The target was a SnoaL-like domain-containing protein from Gammaproteobacteria.

Target sequence: MENKTLDHTLQGAPLWLTNFVLVYQKLSKENLQLLATIYHENVTFIDPLHTVEGFDDLYQYFENLYQNLSACDFVIEEVIWQDSQASLFWTMTYQHPKLNKGKMVTVVGTSHIKGEGDKVIYHRDFLDLGAMLYEQLPILGKLTKWIKTKAAN

Starting minibinder sequence: MSPRARMMIAAIRRLFGSMKRYVRQNQDRLGLSDGEFDELMSLMYMAEEELIWFVDFMVDMMQN

The predicted pose of the binder on its target:
């Protein structure tokens, strides 16, 4: 189901932002070349475990991500923007045969992006680790809960 | 295998190794029945392997 509220939020938004949102909503392993239309060649991309400098390395990062997952869907739910910066609120649903017994895993997160010209030159992802713990690391979650229950008696 | 991943996995192994040793040495002090002890040890073993797998998975997202 399309997010019609997102269309209203992007009214008057700069091209680098509207293109970014448009491409990400349809991104798949078959069209990763579209990333070249939204990212600056000198882009800096940061997530909790990685810092990636330059588009060539970023393309490889995405290529490895989509090749290693049996399914990956990225939905931008809300955007707040001003001038040449934006915050995006998203949900990523993905599947890996060795994660969560092969079942779908959901990660909720946000991104801080900055535009330069018609492209994104800075992108940093933040993850909601609480949701990640129980869906991606359920055994660790059970251990933590077991310990908390015993500590409270 | 990247040096970062090796360091993270070694840290996880050390942490869980210490936790398992502590529980084994302190079952009575912790007030754990034999059933509770077995349950906790099983969860620690499984959680350790789950977390190591997760580190490998995250690192593989950057590999060629």
């Amino acid at each position: 189901m399309e997010n019609k509220t997102l269309d209203h939020t992007l009214q008057g938004a700069p091209l680098w932002l509207t293109n970014f949102v448009l491409v990400y909503q349809k991104l798949s392993k078959e069209n990763l070349q579209l990333l070249a239309t939204i990212y600056h060649e000198n882009v800096t991309f940061i997530d909790p475990l990685h810092t990636v400098e330059g588009f060539d390395d970023l393309y490889q990062y995405f290529e490895n991500l989509y090749q290693n997952l049996s399914a990956c869907d990225f939905v931008i739910e809300e955007v707040i923007w001003q001038d040449s910066q934006a915050s995006l609120f998203w949900t990523m649903t993905y599947q890996h045969p060795k994660l969560n017994k092969g079942k779908m895993v959901t990660v909720v997160g946000t991104s801080h992006i900055k535009g330069e010209g018609d492209k994104v030159i800075y992108h940093r992802d933040f993850l909601d680790l609480g949701a990640m713990l129980y869906e991606q690391l359920p055994i660790l979650g059970k251990l933590t809960k077991w310990i908390k229950t015993k500590a409270a008696n | 295998m990247s040096p970062r991943a090796r360091m993270m996995i070694a840290a996880i192994r050390r942490l869980f190794g210490s936790m398992k040793r502590y529980v084994r040495q302190n079952q009575d002090r912790l007030g754990l029945s034999d059933g509770e002890f077995d349950e906790l040890m099983s969860l620690m073993y499984m959680a350790e392997e789950e977390l190591i797998w997760f580190v490998d998975f995250m690192v593989d997202m950057m590999q060629n």

Every structure and every effect on binding described here was predicted by computation, not measured.

The first candidate carried F54Q, at a phenylalanine in the binder's second helix that lay against the target's Met132, Gln136 and Leu137. The edit was predicted to weaken binding, so the starting design remained the parent. No reliable pose emerged, but polar glutamine was probably a poor substitute for a ring covering methionine and leucine.

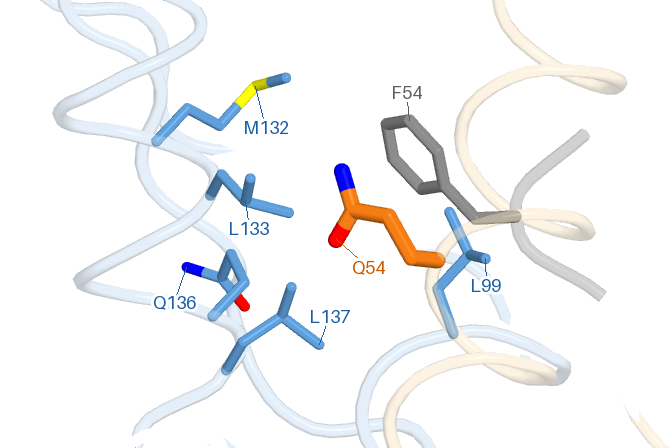
F54Q is shown with the old side chain in gray, the new one in orange, and target residues including Met132, Gln136 and Leu137 in blue. The close-ups each come from a single predicted structure, whose polar contacts are dashed; the discussion ignores those that don't recur across predictions.

One turn along the helix, F57H replaced a phenylalanine that touched the target's His96 and Leu99. This candidate ranked lower than the parent and could not be placed with confidence. Histidine is also aromatic, but its smaller, more polar ring may have suited Leu99 less well.

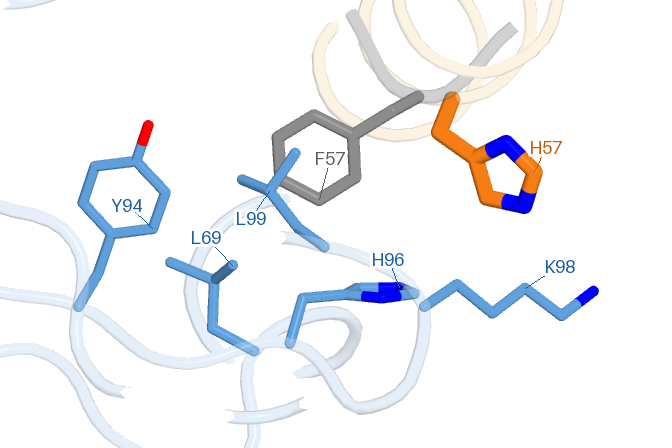
F57H is overlaid on the parent's pose, near target residues Tyr94, His96, Lys98 and Leu99.

Binder Met58, in the same helix, rested on Leu49 in a target loop. M58W was predicted to be beneficial, and the candidate became the parent. The tryptophan reached the target's Leu65 and Tyr94, suggesting that its broad ring filled space that methionine had left open. Elsewhere, binder Val55 now met Leu49, while binder Arg4 gained contact with target His50 and a hydrogen bond to the backbone of target Pro48.

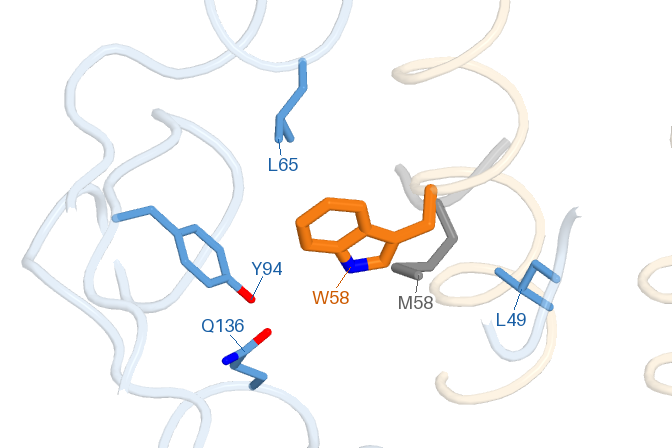
M58W appears among target residues Leu49, Leu65, Tyr94 and Gln136.

L51W enlarged a second-helix leucine that sat against the target's Leu137 and Leu140. It ranked lower and was set aside. Tryptophan touched the same two leucines, while binder Arg4 and Met8 lost their contacts with target Pro48, and Arg4 moved away from the like-charged target Arg124. In this parent, the extra bulk may have shifted the binder without finding a new partner.

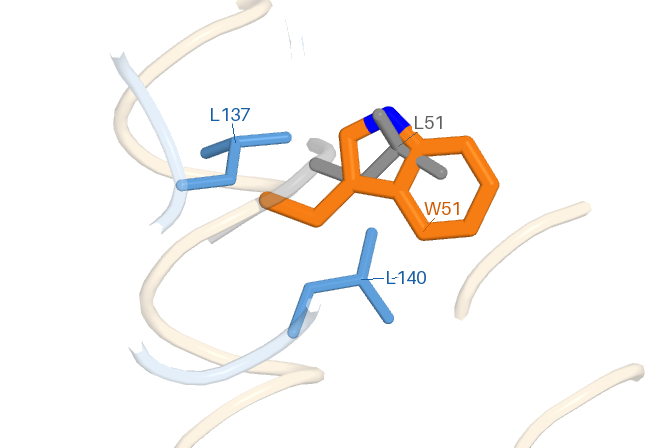
L51W is drawn beside the target's Leu137 and Leu140.

F57S put serine in place of the binder ring that now contacted the target's His96, Lys98 and Leu99. The predicted effect was strongly deleterious. No dependable pose was obtained, though a short, polar side chain would be expected to leave most of that loop surface uncovered.

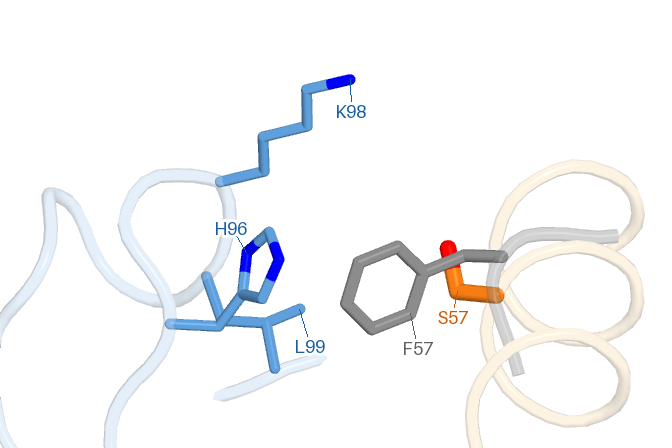
F57S is superimposed on the parent's pose, with target His96, Lys98 and Leu99.

Trp53, in the binder's second helix, leaned on Lys98 and Leu99 of the same target loop. With W53N, the candidate ranked far below the parent, and its placement was uncertain. Asparagine presumably lacked the flat surface that tryptophan offered to the leucine and to the lysine's hydrocarbon stem.

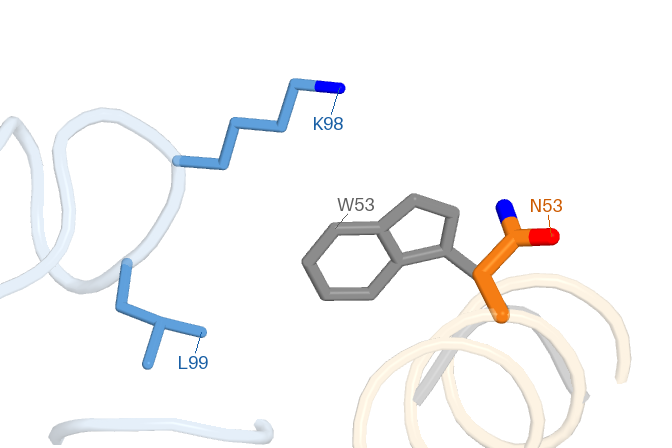
W53N is laid onto the parent's pose next to target Lys98 and Leu99.

Near the binder's C-terminus, M62Q changed a methionine that nestled against the target's His50, Tyr61 and Leu65 and made a backbone hydrogen bond to its Asn64. Binding was predicted to weaken greatly, and no trustworthy pose resulted. Glutamine has a similar length and the same backbone, so the loss of nonpolar character was the likely cause.

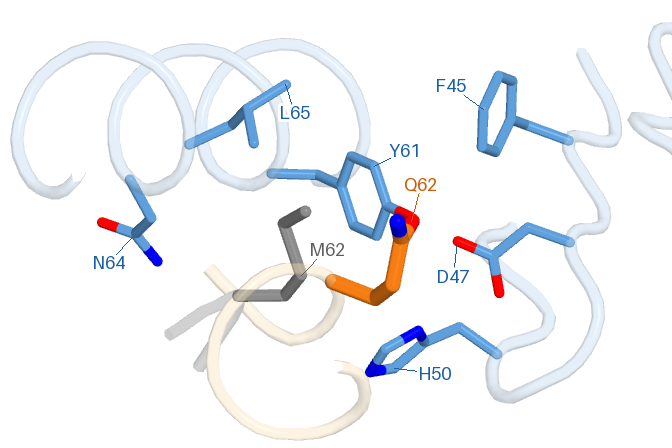
M62Q is overlaid on the parent's pose among target residues including His50, Tyr61, Asn64 and Leu65.

In the binder's first helix, Leu30 only grazed the target's Lys150. L30E was predicted to be neutral and was not carried forward. Although glutamate can pair with lysine, it made no lasting contact with the target, which suggested that this position lay too far out to matter much.

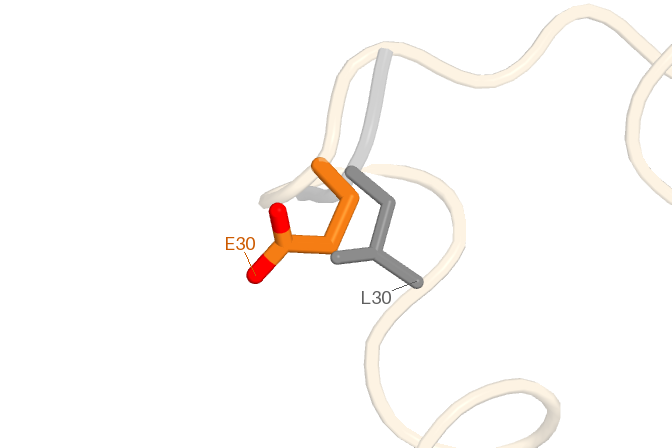
L30E is shown with no target residue close enough to be drawn.

M46I exchanged one hydrophobic residue for another where the binder's second helix met the target's Ile139. The candidate ranked much lower, with no well-defined pose. Isoleucine is shorter and branches close to the backbone, so it may have lacked the reach and flexibility of methionine.

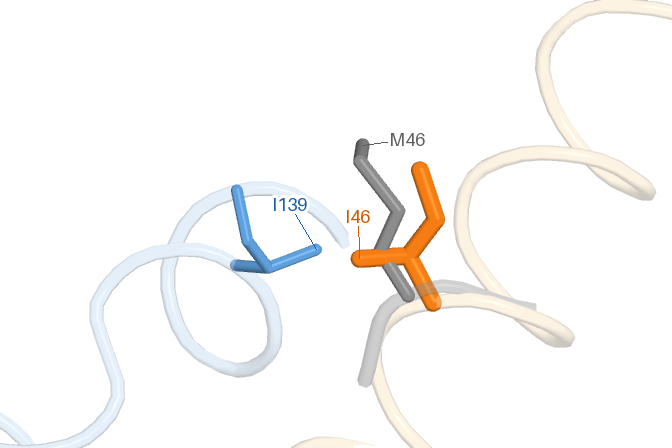
M46I is pictured with the target's Ile139.

F57L placed leucine at the binder position facing the target's His96, Lys98 and Leu99. This edit was predicted to be highly deleterious and left the binding arrangement unresolved. Taken with histidine and serine, it suggested that the loop favored a flat, nonpolar ring: histidine, which kept a ring, cost the least, and hydrophobicity alone was not enough.

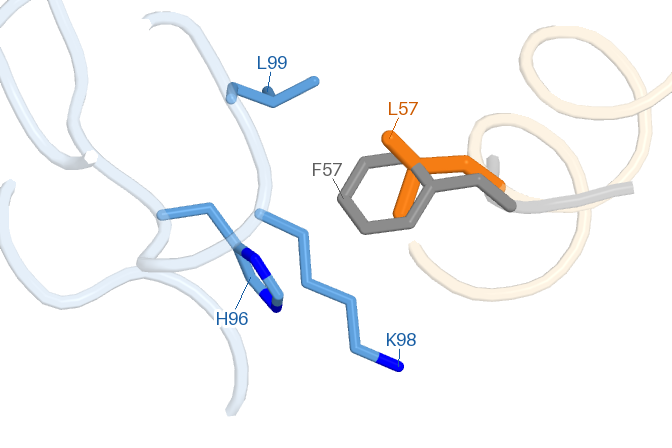
F57L is superimposed on the parent's pose beside target His96, Lys98 and Leu99.

F54W widened the binder ring that lay on the target's Met132, Gln136 and Leu137. It was predicted to strengthen binding and joined M58W in the parent. Trp54 still covered Met132 and Leu137 and now formed a hydrogen bond to Gln136, although binder Trp58 lost contact with target Leu65. Unlike glutamine at this position, tryptophan offered a hydrogen-bond donor while keeping an aromatic face, a likely fit for this partly polar patch.

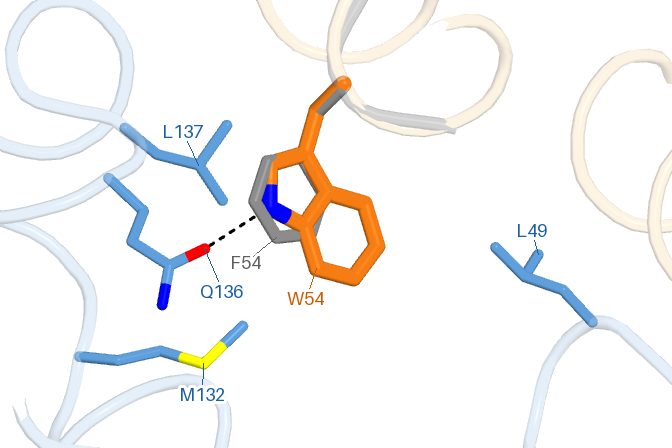
F54W appears with target residues Leu49, Met132, Gln136 and Leu137.

Glu50, in the binder's second helix, touched the target's Leu137, Pro138 and Ile139 and hydrogen-bonded to the backbone of its Ile139 and Leu140. E50F ranked far lower and yielded no convincing pose. Despite the hydrophobic surroundings, glutamate probably served to cap exposed backbone NH groups at the start of a target helix, which phenylalanine cannot do.

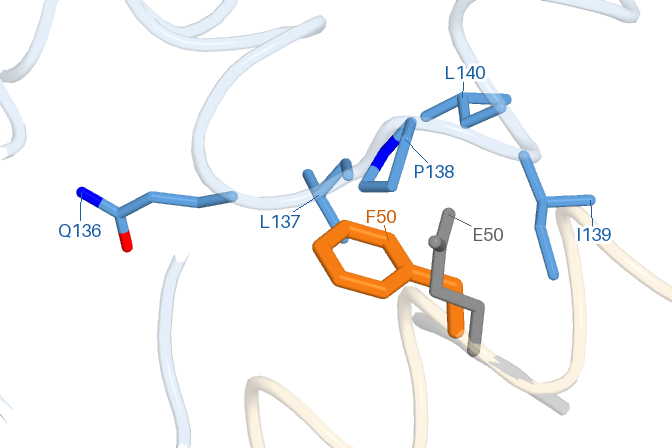
E50F is laid onto the parent's pose by target residues Gln136 through Leu140.

Earlier in the second helix, L40H altered a leucine that pressed against the target's Trp146. The edit was predicted to weaken binding sharply. Histidine kept that contact and added a hydrogen bond to Trp146, and binder Leu30, Leu32 and Ala47 gained contacts with target Lys150, Trp146 and Leu143, respectively. However, binder Glu36 lost its contact with Trp146 and its salt bridge to Lys150, and binder Glu39 lost its hydrogen bond to Trp146. The new interactions apparently did not make up for those displaced.

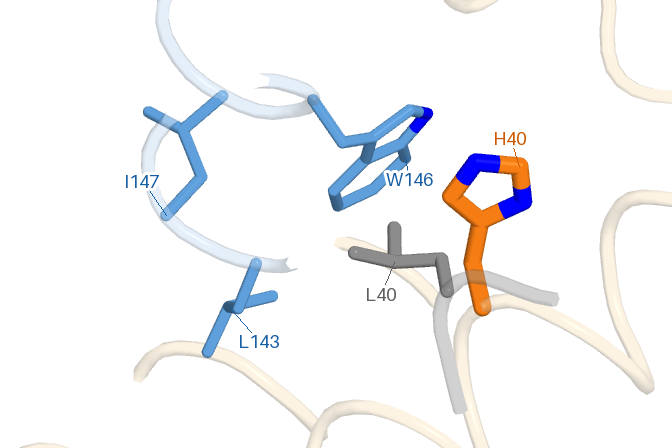
L40H is drawn with the target's Leu143, Trp146 and Ile147.

L51W was then applied to the parent carrying F54W+M58W, in which binder Leu51 still touched the target's Leu137 and Leu140. The candidate ranked higher and became the parent. Trp51 retained both contacts and also reached target Leu129. The only sequence difference from the earlier L51W candidate was F54W, so Trp54 may have helped seat the neighboring ring. An edit's predicted value could thus reverse when its surroundings changed.

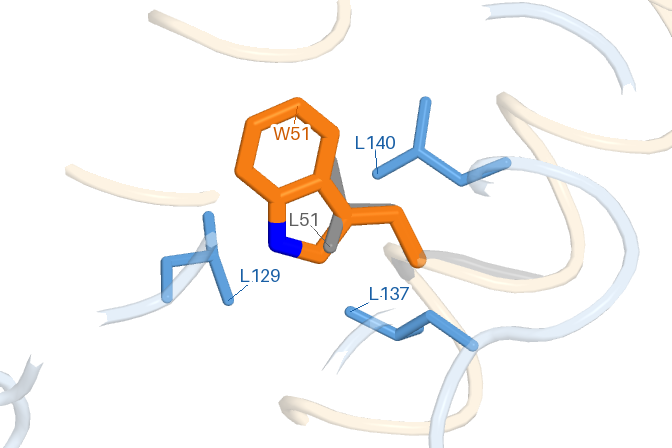
L51W is shown among target residues Leu129, Leu137 and Leu140.

F16Y added a hydroxyl to a phenylalanine in the binder's first helix that contacted the target's Leu143. It was predicted to be strongly deleterious. Tyrosine still touched Leu143, and binder Trp58 gained contact with target Leu99, so the contacts did not explain the result. Burial of the hydroxyl without a partner was one possibility.

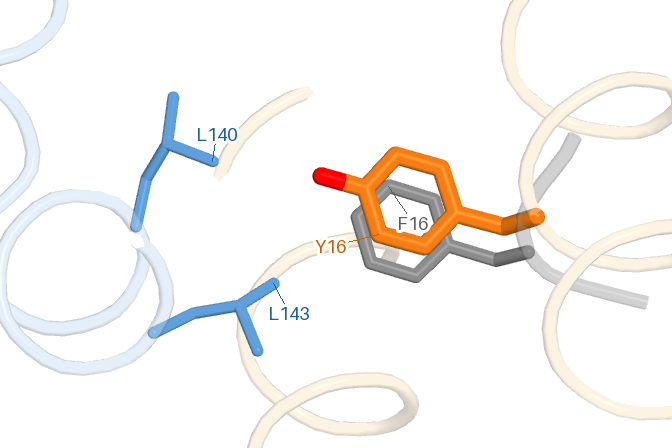
F16Y appears beside the target's Leu140 and Leu143.

In this parent, binder Trp58 lay against the target's Leu65 and Tyr94. W58L ranked far lower, and the complex could not be modelled reliably. Leucine was probably too small to span both residues, consistent with tryptophan's earlier advantage over methionine.

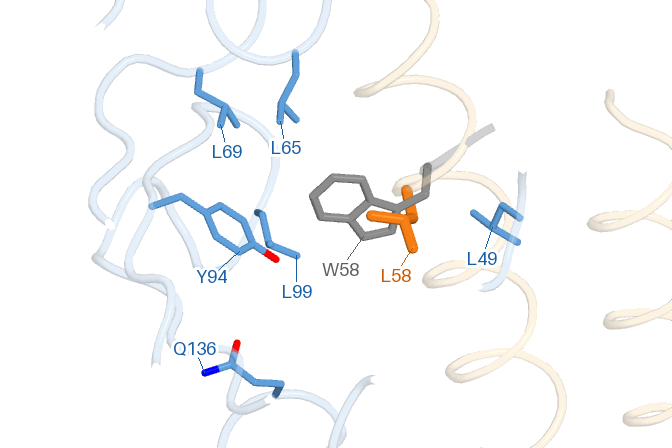
W58L is pictured with target residues including Leu49, Leu65, Tyr94 and Leu99.

E50A trimmed the binder glutamate that lay along the target's Leu137, Pro138 and Ile139 and bonded to the backbone of Ile139 and Leu140. Binding was predicted to weaken greatly, with no settled pose. Since small alanine and bulky phenylalanine both fared poorly, the missing carboxylate was a likelier cause than size.

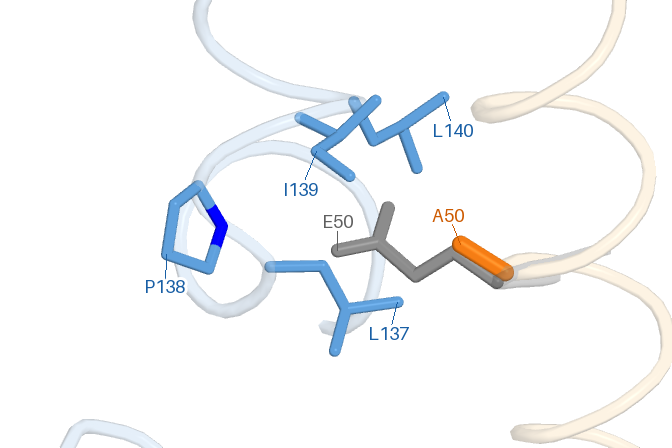
E50A is shown with target Leu137, Pro138, Ile139 and Leu140.

The best candidate overall carried L51W+F54W+M58W. It ranked far higher than the starting design, and its interface was predicted with confidence.

Final sequence: MSPRARMMIAAIRRLFGSMKRYVRQNQDRLGLSDGEFDELMSLMYMAEEEWIWWVDFWVDMMQN

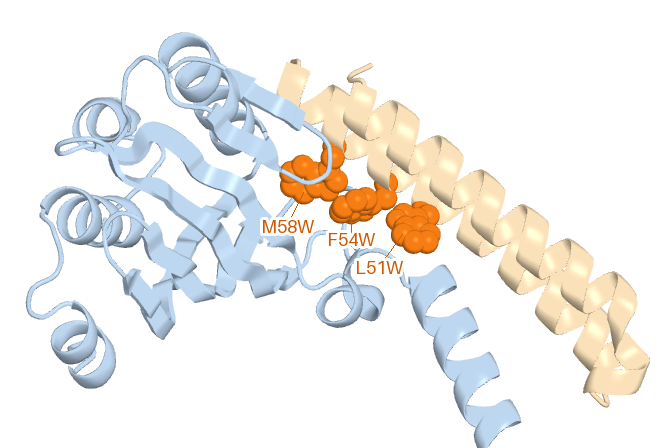
The whole final complex is shown with the target in pale blue, the binder in pale orange, and side chains that differ from the start as orange spheres.

Against this target, the predictions favored a binder whose second helix presented a row of large aromatic side chains. Trp58 covered the target's Leu65 and Tyr94, while Trp54 covered its Met132 and Leu137 and hydrogen-bonded to its Gln136. Binder Trp51 met target Leu129, Leu137 and Leu140, but was favored only once Trp54 was present. Binder Trp53 and Phe57 supplied flat rings for the target loop around Leu99.

Around that row, the predictions preferred glutamate at binder position 50 to bond with the target backbone, and flexible, nonpolar methionines at 46 and 62. They also favored Phe16 against target Leu143, and Leu40, alongside Glu36 and Glu39, against target Trp146. Binder position 30 tolerated a charge. The changes to avoid were shrinking the aromatic residues, removing the carboxylate at 50, putting isoleucine at 46, and introducing more polar side chains at 16, 40, 57 or 62.